The target is a MarR family transcriptional regulator from Stappiaceae.

Target sequence: MSATQYETLGFVLADLSRLFRKHFEAGLLKSGIGLTPGAARALAYAYVYEGMRQRDLAERMGVEPMTLVGFLDQLEGKGLIERAADPNDRRCKLIRATAKAEATIADIREVGASVRSVATEGMDAEEVETLRLTLLHLRDKLLAKPANAAKRSKVPELEGSA

Starting binder sequence: MSEYDKILEAAKESDNPEDLLFDLELIIEEITEKFHEAAIKLQESGEDSEEAFIDVAKKIVEKNGASEEVLEYLKSMVYEVFNQ

The predicted pose of the binder on its target:
Amino acid sequence: MSATQYETLGFVLADLSRLFRKHFEAGLLKSGIGLTPGAARALAYAYVYEGMRQRDLAERMGVEPMTLVGFLDQLEGKGLIERAADPNDRRCKLIRATAKAEATIADIREVGASVRSVATEGMDAEEVETLRLTLLHLRDKLLAKPANAAKRSKVPELEGSA
Amino acid sequence: MSEYDKILEAAKESDNPEDLLFDLELIIEEITEKFHEAAIKLQESGEDSEEAFIDVAKKIVEKNGASEEVLEYLKSMVYEVFNQ
């Protein structure tokens, strides 16, 4: 009874988000990929949003611009991303993942898949799919109400590439 | 785990619980990022024992004035890396 009183839907989602993150962070470190969680997330975003301006990428990730610079420096040093001047505004940099990054992205996805396997142990496939669709419904309702648009991508980001 | 529950309990009574949770997540993300930077250097040098990771976690938490709850978060992650 008391647990139900505290564990509203929002608090459960926040708790799950932090648990997914902790397991992913441990898995990332155990994997030996050599990327911090922020850098791994930045790589995934750069891969999905190829050619995005650095400023826009930071905004989409919800991080300060200088924080993203640090992640991008780490990634560029490993040959995983490229920065190029925007031909329409040479003060801006466009960011994209390199071909070399594909193996690293696959490894990140594997770490994420391992976390999902642990989290859904004992659930059958139909149960997992129903949960996924239910969570997507919540996301879609919140996207239609624009009060916190930047935060609406809360459905598990711990899978690395998504 | 206990540190997470205490944080969540405080957020329940906030006028803006989502903002409080967001700020808390940012603090944990920043500290964890610094921890991983140091831990990766230990891995690269071959000095990546559980004890070394715990020592780094303690130093990062102390240097940044973070709480005992944040330290327990990092310790829990380290124990998972070494399957404890």
């Amino acid at each position: 009874m008391s647990a139900t009183q505290y564990e509203t839907l929002g608090f459960v989602l926040a708790d799950l988000s932090r648990l997914f993150r902790k397991h992913f962070e441990a898995g990332l470190l155990k994997s030996g990929i050599g990327l911090t969680p922020g850098a791994a997330r930045a790589l995934a975003y750069a891969y999905v949003y190829e050619g995005m301006r650095q400023r826009d990428l930071a905004e989409r990730m919800g991080v300060e611009p200088m924080t993203l610079v640090g992640f991008l420096d780490q990634l560029e040093g490993k040959g995983l991303i490229e920065r190029a001047a925007d031909p329409n505004d040479r003060r801006c940099k466009l960011i994209r993942a390199t071909a070399k990054a594909e193996a690293t992205i696959a490894d990140i996805r594997e770490v994420g898949a391992s976390v999902r396997s642990v989290a859904t142990e004992g659930m059958d496939a139909e149960e997992v799919e129903t949960l996924r669709l239910t969570l997507l419904h919540l996301r879609d309702k919140l996207l239609a109400k624009p009060a916190n648009a930047a935060k609406r991508s809360k459905v598990p980001e711990l899978e690395g590439s998504a | 785990m206990s540190e997470y529950d205490k944080i969540l309990e405080a957020a329940k009574e906030s006028d803006n619980p989502e903002d409080l949770l967001f700020d808390l997540e940012l603090i944990i993300e920043e500290i964890t990022e610094k921890f991983h930077e140091a831990a990766i250097k230990l891995q690269e040098s071959g000095e990546d024992s559980e004890e070394a990771f715990i020592d780094v976690a303690k130093k990062i938490v102390e240097k940044n004035g973070a709480s005992e709850e944040v330290l327990e978060y990092l310790k829990s992650m380290v124990y998972e890396v070494f399957n404890q």

All structures and binding effects described here come from computation, and none has been measured.

## Mutant 1: E25→N

The substitution E25→N, in helix 2 of the binder, is predicted to bind better than the starting design. The glutamate forms salt bridges with target R18 and R21, whereas the shorter, neutral asparagine hydrogen-bonds to the backbone of target A14. Binder I28 and Y73 now rest against target R18, although binder E29 loses its salt bridge to target R21. A short polar group may simply fit here more comfortably than a long acid. This mutant becomes the template, the design on which further substitutions are made.

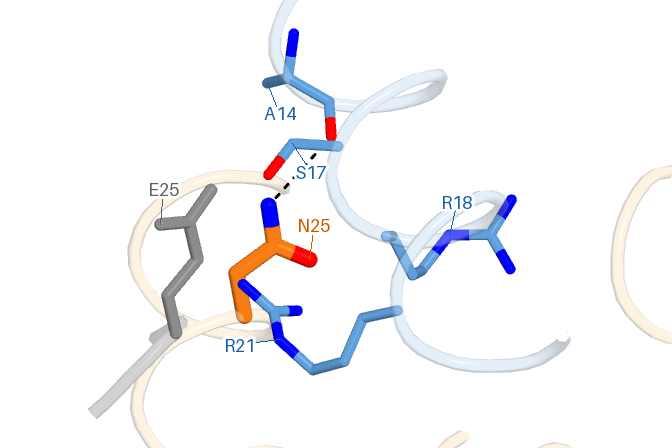
E25→N, with the old side chain in gray, the new one in orange and target A14, S17, R18 and R21 in blue. Dashes in these pictures mark polar contacts in a single prediction; the text follows the consensus of the predictions, so the two can differ.

## Mutant 2: E3→Y, K12→R

With E3→Y and K12→R in helix 1, the binder is predicted to bind worse. Binder E3 pairs with the positive charges of target R18 and K22, while tyrosine only lies against R18. At binder position 12, arginine meets target Y6 just as lysine does. The lost charge pairing is the likelier cause, though the substitutions are not tested apart. The template stays.

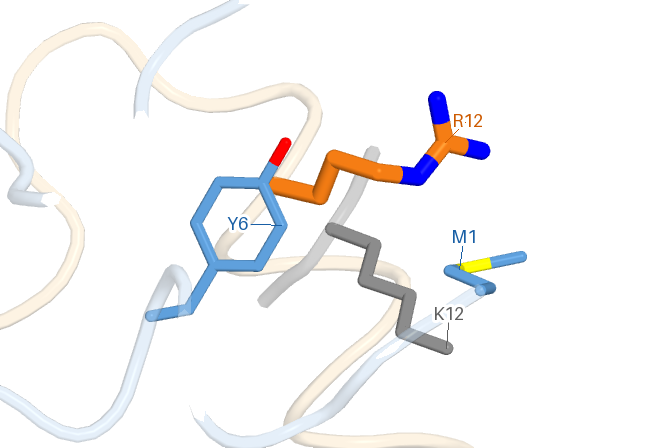
K12→R near target M1 and Y6, with the old binder superposed on the new pose.

## Mutant 3: Q84→D

Q84→D, at the binder's C-terminus, leaves predicted binding about the same. The glutamine has no lasting contact with the target, and aspartate only grazes target K30. A new hydrogen bond from the backbone of binder E80 to that lysine brings no evident benefit. The substitution is not kept.

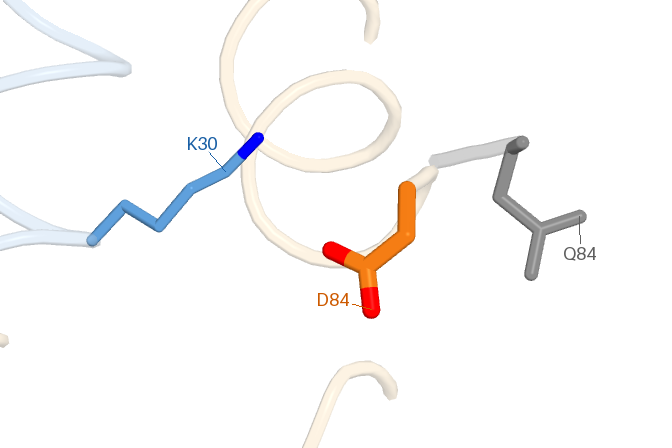
Q84→D beside target K30, with the old binder superposed on the new pose.

## Mutant 4: T32→N, E33→V

The helix 2 pair T32→N and E33→V is predicted to bind worse. Binder N32 hydrogen-bonds to target E25, where threonine only packs. Binder E33, however, hydrogen-bonds to target T36 and the backbone of G38 and leans on F71, and valine does none of this. It lacks both the reach and the carboxylate, which probably outweighs the gain next door. The template is unchanged.

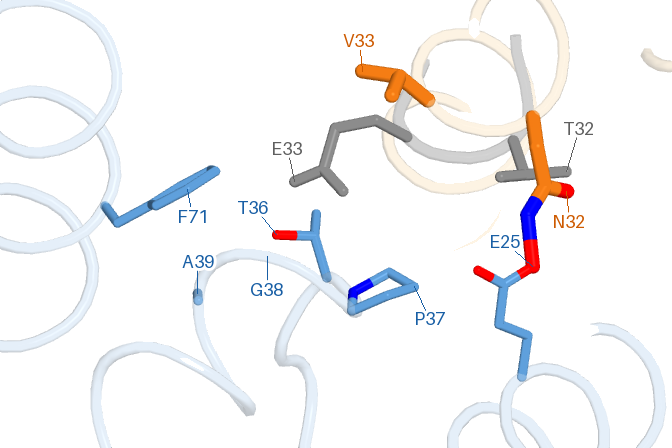
E33→V and T32→N with target E25, T36, P37, G38 and F71.

## Mutant 5: Y4→R, E18→Y

Predicted binding is worse after Y4→R in helix 1 and E18→Y in helix 2. Binder Y4 hydrogen-bonds to target E7 and sits against D15, while binder E18 hydrogen-bonds to target T8 and lies along G10 and F11. Neither replacement holds a contact, even though arginine might seem a natural partner for those target acids. Either loss could be responsible, and both substitutions are dropped.

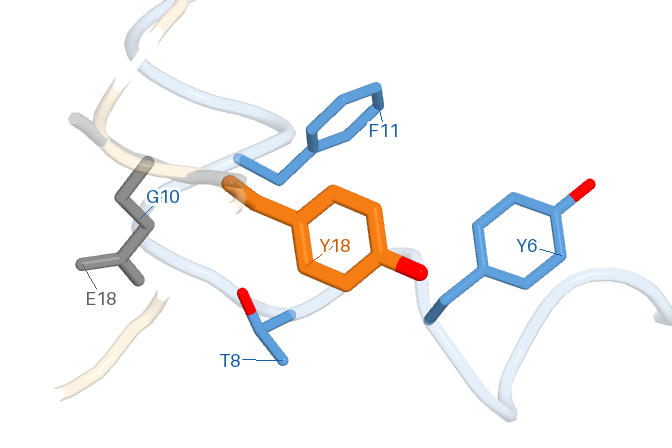
E18→Y near target Y6, T8, G10 and F11.

## Mutant 6: D19→E, L21→Q, H36→F

This mutant combines D19→E, L21→Q and H36→F, all in helix 2, and is predicted to bind better. Binder position 19 makes no stable target contact with either acid. Binder Q21 still sits against target F11 and A14, and adds hydrogen bonds to R18 and the backbone of F11.

Binder F36 keeps the histidine's contacts with target E25, L29, T36 and P37 and also reaches L28. A nonpolar ring plausibly suits this leucine- and proline-lined patch better than an imidazole, but the gain cannot be assigned to one substitution. All three enter the template.

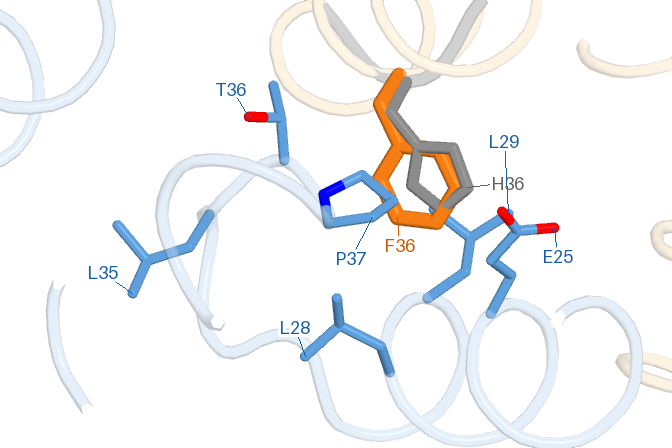
H36→F among target E25, L28, L29, T36 and P37.

## Mutant 7: F53→L

In helix 3, F53→L makes no clear difference to predicted binding. The phenylalanine rests on target L29, which the smaller leucine hardly reaches. The contact seems dispensable, perhaps because binder F35, F36 and V81 also cover that residue. The template retains F53.

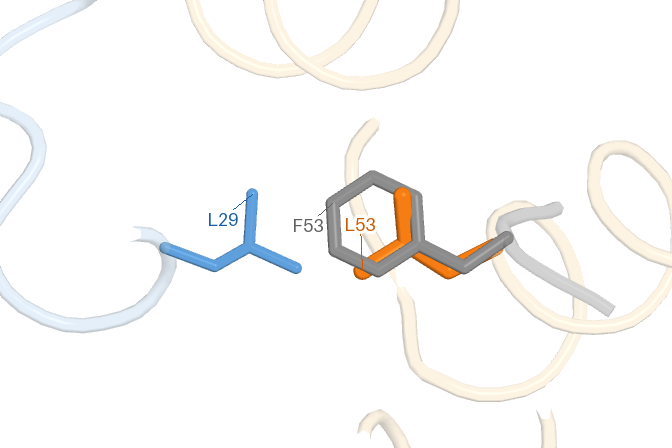
F53→L next to target L29.

## Mutant 8: K12→I, E33→W, F36→K

Together, K12→I, E33→W and F36→K are predicted to bind far worse. No reliable bound arrangement emerges, so the new contacts cannot be described. In the template, binder K12 touches target M1 and Y6, binder E33 bonds to target T36 and G38, and binder F36 covers the patch around target L28 and L29. A bulky indole at the hydrogen-bonding site and a charge on the nonpolar patch are both plausible causes. None of the three is kept.

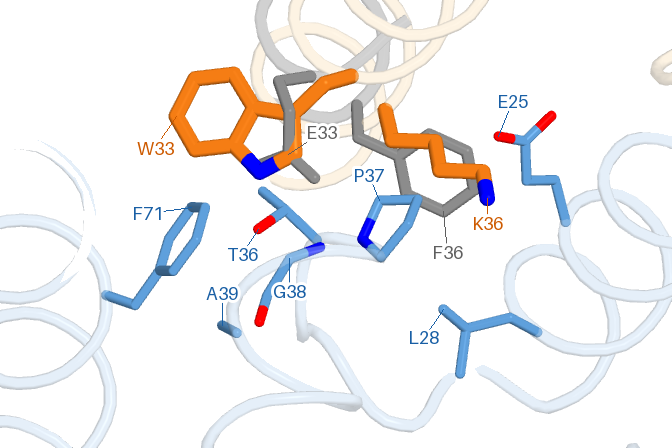
E33→W and F36→K, superposed on the template's pose, near target E25, L28, T36, G38 and F71.

## Mutant 9: P17→G, E18→I, Q43→G

A binder carrying P17→G, E18→I and Q43→G in helix 2 is predicted to bind worse. All three positions lose hold of the target: P17 its packing on target F11, E18 its hydrogen bond to target T8 and nearby packing, and Q43 its hydrogen bond to the backbone of target L29. Glycine has no side chain to offer and tends to loosen helices, while isoleucine cannot replace a polar bond. The template stands.

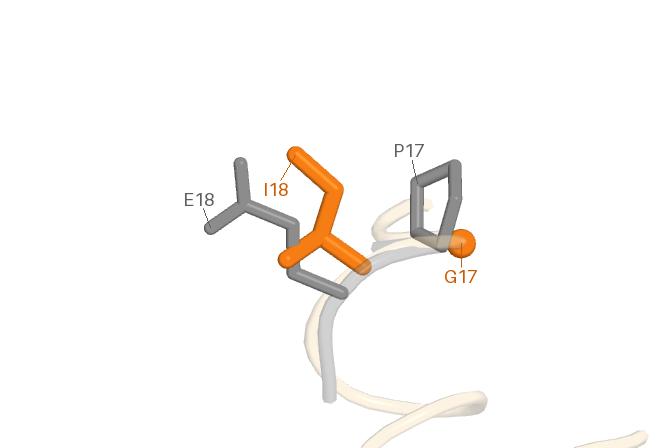
E18→I and P17→G, with the old binder superposed on the new pose and no target residue near enough to draw.

## Mutant 10: A11→P, L24→Q, Y73→L

The prediction for A11→P, L24→Q and Y73→L is worse binding. Binder Y73, in helix 4, lies against target R18, K22 and E25 and hydrogen-bonds to E25 and the backbone of K22. Leucine keeps none of these contacts. Binder P11 loses the alanine's contact with target F11 and may distort helix 1, while binder position 24 has only a glancing contact with target R18 to lose. The binder also shifts on the target, making the causes hard to separate. The mutant is set aside.

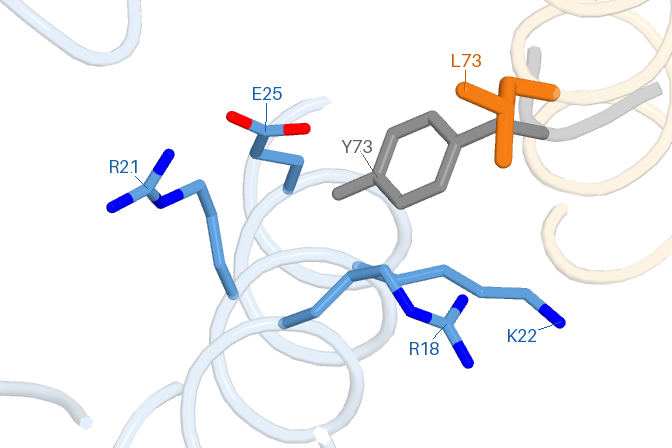
Y73→L near target R18, R21, K22 and E25.

## Mutant 11: L8→M, K12→R, E33→M

With L8→M, K12→R and E33→M, the design is predicted to bind far worse. In helix 1, binder L8 packs against target A3 and F11 and binder K12 against target M1 and Y6, but their replacements settle on nothing. Binder M33 also disengages. Methionine is roughly as long as glutamate but has no carboxylate, so length alone seems insufficient at the target T36 and G38 site. The template remains as it is.

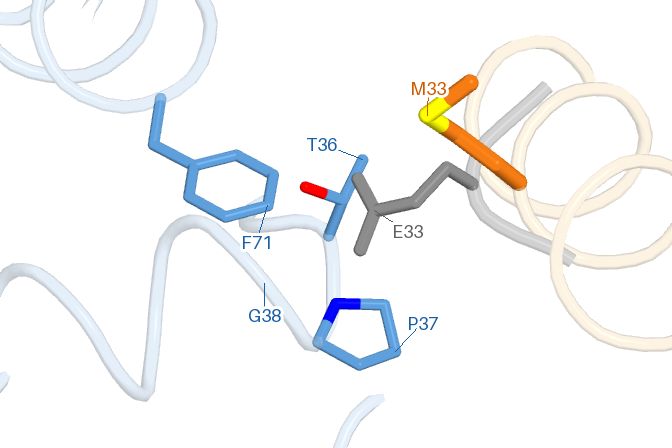
E33→M near target T36, P37, G38 and F71.

## Mutant 12: A39→E

The single substitution A39→E in helix 2 is predicted to bind far worse. Both side chains merely brush target L29, so the local contacts do not explain the drop. Farther away, binder E3 loses its salt bridges to target R18 and K22, and binder Y4 its hydrogen bond to target E7. A larger, charged residue beside a nonpolar patch may disturb how the whole binder sits. Alanine stays.

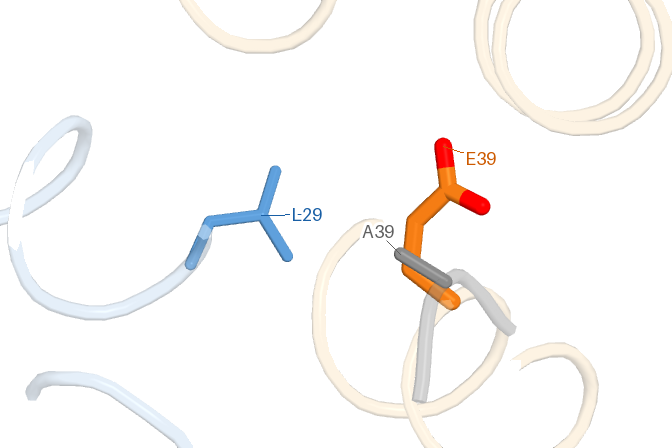
A39→E beside target L29.

## Mutant 13: L8→H, F36→L

L8→H and F36→L yield a mutant predicted to bind worse. Binder H8 gives up the leucine's packing on target A3 and F11. Binder L36 still touches target E25, L29 and P37 but no longer reaches L28 or T36. This suggests that the patch needs the breadth of a ring as well as nonpolar character, though the loss in helix 1 may contribute. Neither substitution is carried forward.

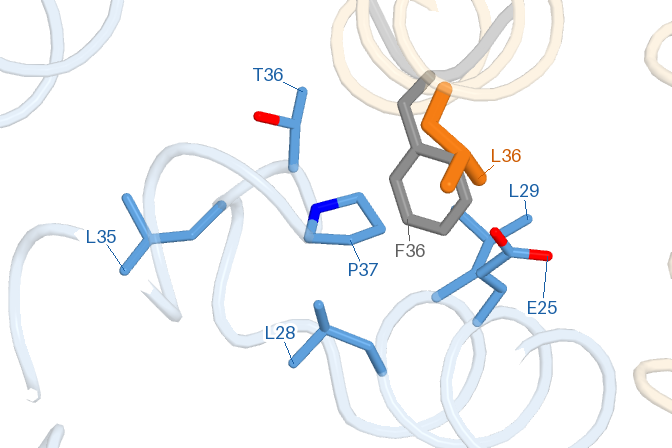
F36→L among target E25, L28, L29, T36 and P37.

## Mutant 14: F22→W, E33→N, I40→A

Far worse binding is predicted for F22→W, E33→N and I40→A, all in helix 2. Binder W22 extends the phenylalanine's contact with target A14 to L13 and S17. Binder N33, though polar, only skims the site around target T36 and G38 and makes no hydrogen bond there. Binder A40 loses nearly all of the isoleucine's packing on the target loop G34, L35 and T36. The two shortened side chains are the likely liabilities, and the template is unchanged.

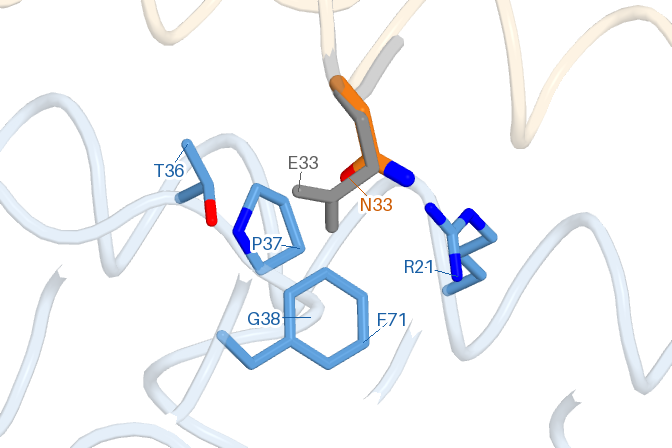
E33→N near target R21, T36, P37, G38 and F71.

## Mutant 15: Q21→L, F22→W

The neighboring substitutions Q21→L and F22→W are predicted to bind better. Binder position 21 returns to its original leucine, giving up hydrogen bonds and lying against target F11, A14 and D15. Binder W22 covers target L13 as well as A14. Elsewhere, binder I7 gains contact with target R18 and binder P17 with target Y6, while binder Y4 lets go of target E7 and D15.

Broader nonpolar coverage of this target helix is a reasonable explanation, although neither substitution is tested alone. The presence of W22 here also suggests that the other substitutions account for the drop in mutant 14. This mutant becomes the template.

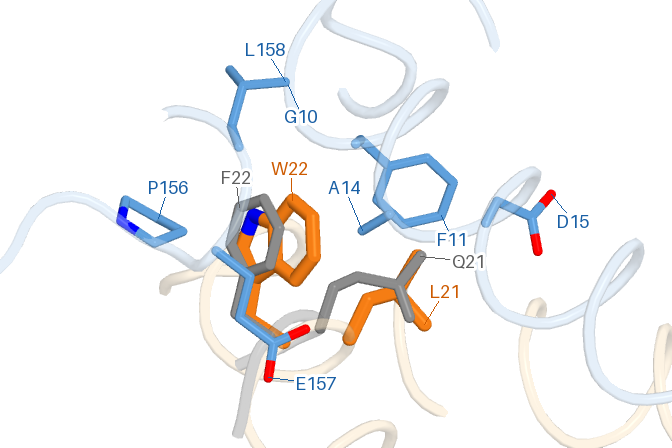
Q21→L and F22→W with target G10, F11, A14, D15 and P156 to L158.

## Mutant 16: N25→D, F36→S, E80→L

Combining N25→D, F36→S and E80→L gives a binder predicted to bind far worse. Binder D25 trades the hydrogen bond to the backbone of target A14 for a salt bridge with target R21, undoing part of the change in mutant 1. Binder S36 touches only target T36 and leaves the leucines. In helix 4, binder L80 packs on target K22, H23 and A26 but cannot make the glutamate's hydrogen bond to H23. Each could contribute, and all are discarded.

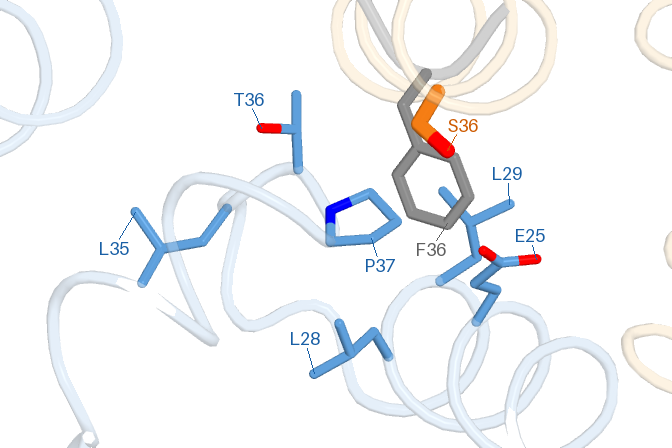
F36→S among target E25, L28, L29, T36 and P37.

## Mutant 17: E29→H, F35→L

Making E29→H and F35→L in helix 2 is predicted to leave the design binding worse. Binder E29 has no lasting target contact in the template, and histidine both packs against and hydrogen-bonds to target R21. Binder L35, meanwhile, loses the phenylalanine's contact with target L29. That loss may matter more than the new bond, or histidine may carry a cost of its own. The template is retained.

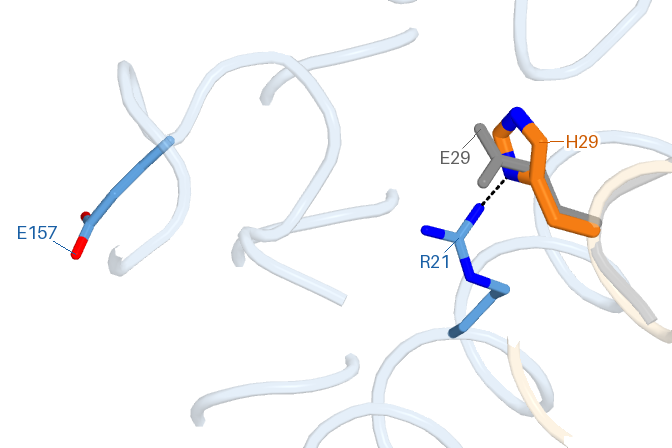
E29→H near target R21 and E157.

## Mutant 18: E3→Y, W22→R, E33→H

The mutant with E3→Y, W22→R and E33→H is predicted to bind far worse. Binder Y3 again exchanges salt bridges to target R18 and K22 for packing on R18. Binder R22 abandons target L13 and A14, a nonpolar surface poorly matched to its charge. Binder H33 touches target T36 without reproducing the glutamate's hydrogen bonds. The losses probably add up, and none of the substitutions is kept.

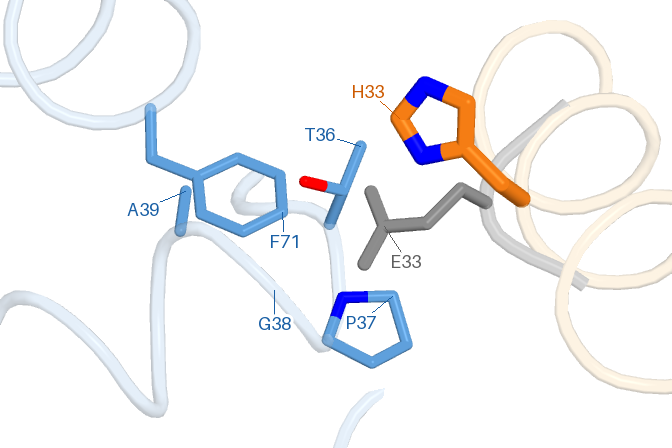
E33→H near target T36, P37, G38 and F71.

## What the target wants from a binder

The best design overall is mutant 15, which is predicted to bind far better than the starting binder and has a confidently modelled interface. It differs from the start by D19→E, F22→W, E25→N and H36→F.

Final binder sequence: MSEYDKILEAAKESDNPEELLWDLNLIIEEITEKFFEAAIKLQESGEDSEEAFIDVAKKIVEKNGASEEVLEYLKSMVYEVFNQ

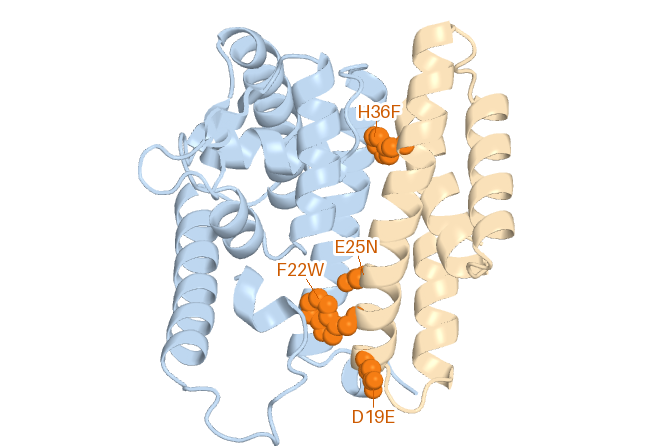
The final complex, with the target in pale blue, the binder in pale orange and the side chains that differ from the start as orange spheres.

The predictions favor a binder whose helix 2 covers two largely nonpolar areas. At target F11, L13 and A14, binder L21 and W22 supply broad hydrophobic side chains, though glutamine is also tolerated at position 21. Around target L28, L29 and P37, they favor phenylalanine at binder position 36, flanked by F35 and by I40 on the adjoining target loop.

The favored polar contacts are specific. Binder position 25 does best with a short, neutral asparagine that bonds to the backbone of target A14. Binder position 33 appears to need glutamate for target T36 and G38: every mutant replacing it is predicted to bind worse, although each carries other substitutions too. With similar caution, the predictions favor keeping binder E3 for target R18 and K22, binder E18 for target T8, binder Y73 for target K22 and E25, and binder E80 for target H23.

The changes to avoid, by these predictions, are glutamate in place of the small binder A39 and, less certainly, charged side chains at binder positions 22 and 36 or smaller ones at 35, 36 and 40. New bonds to target R21 never accompany a predicted improvement, and the substitutions tried at binder positions 53 and 84 make little difference.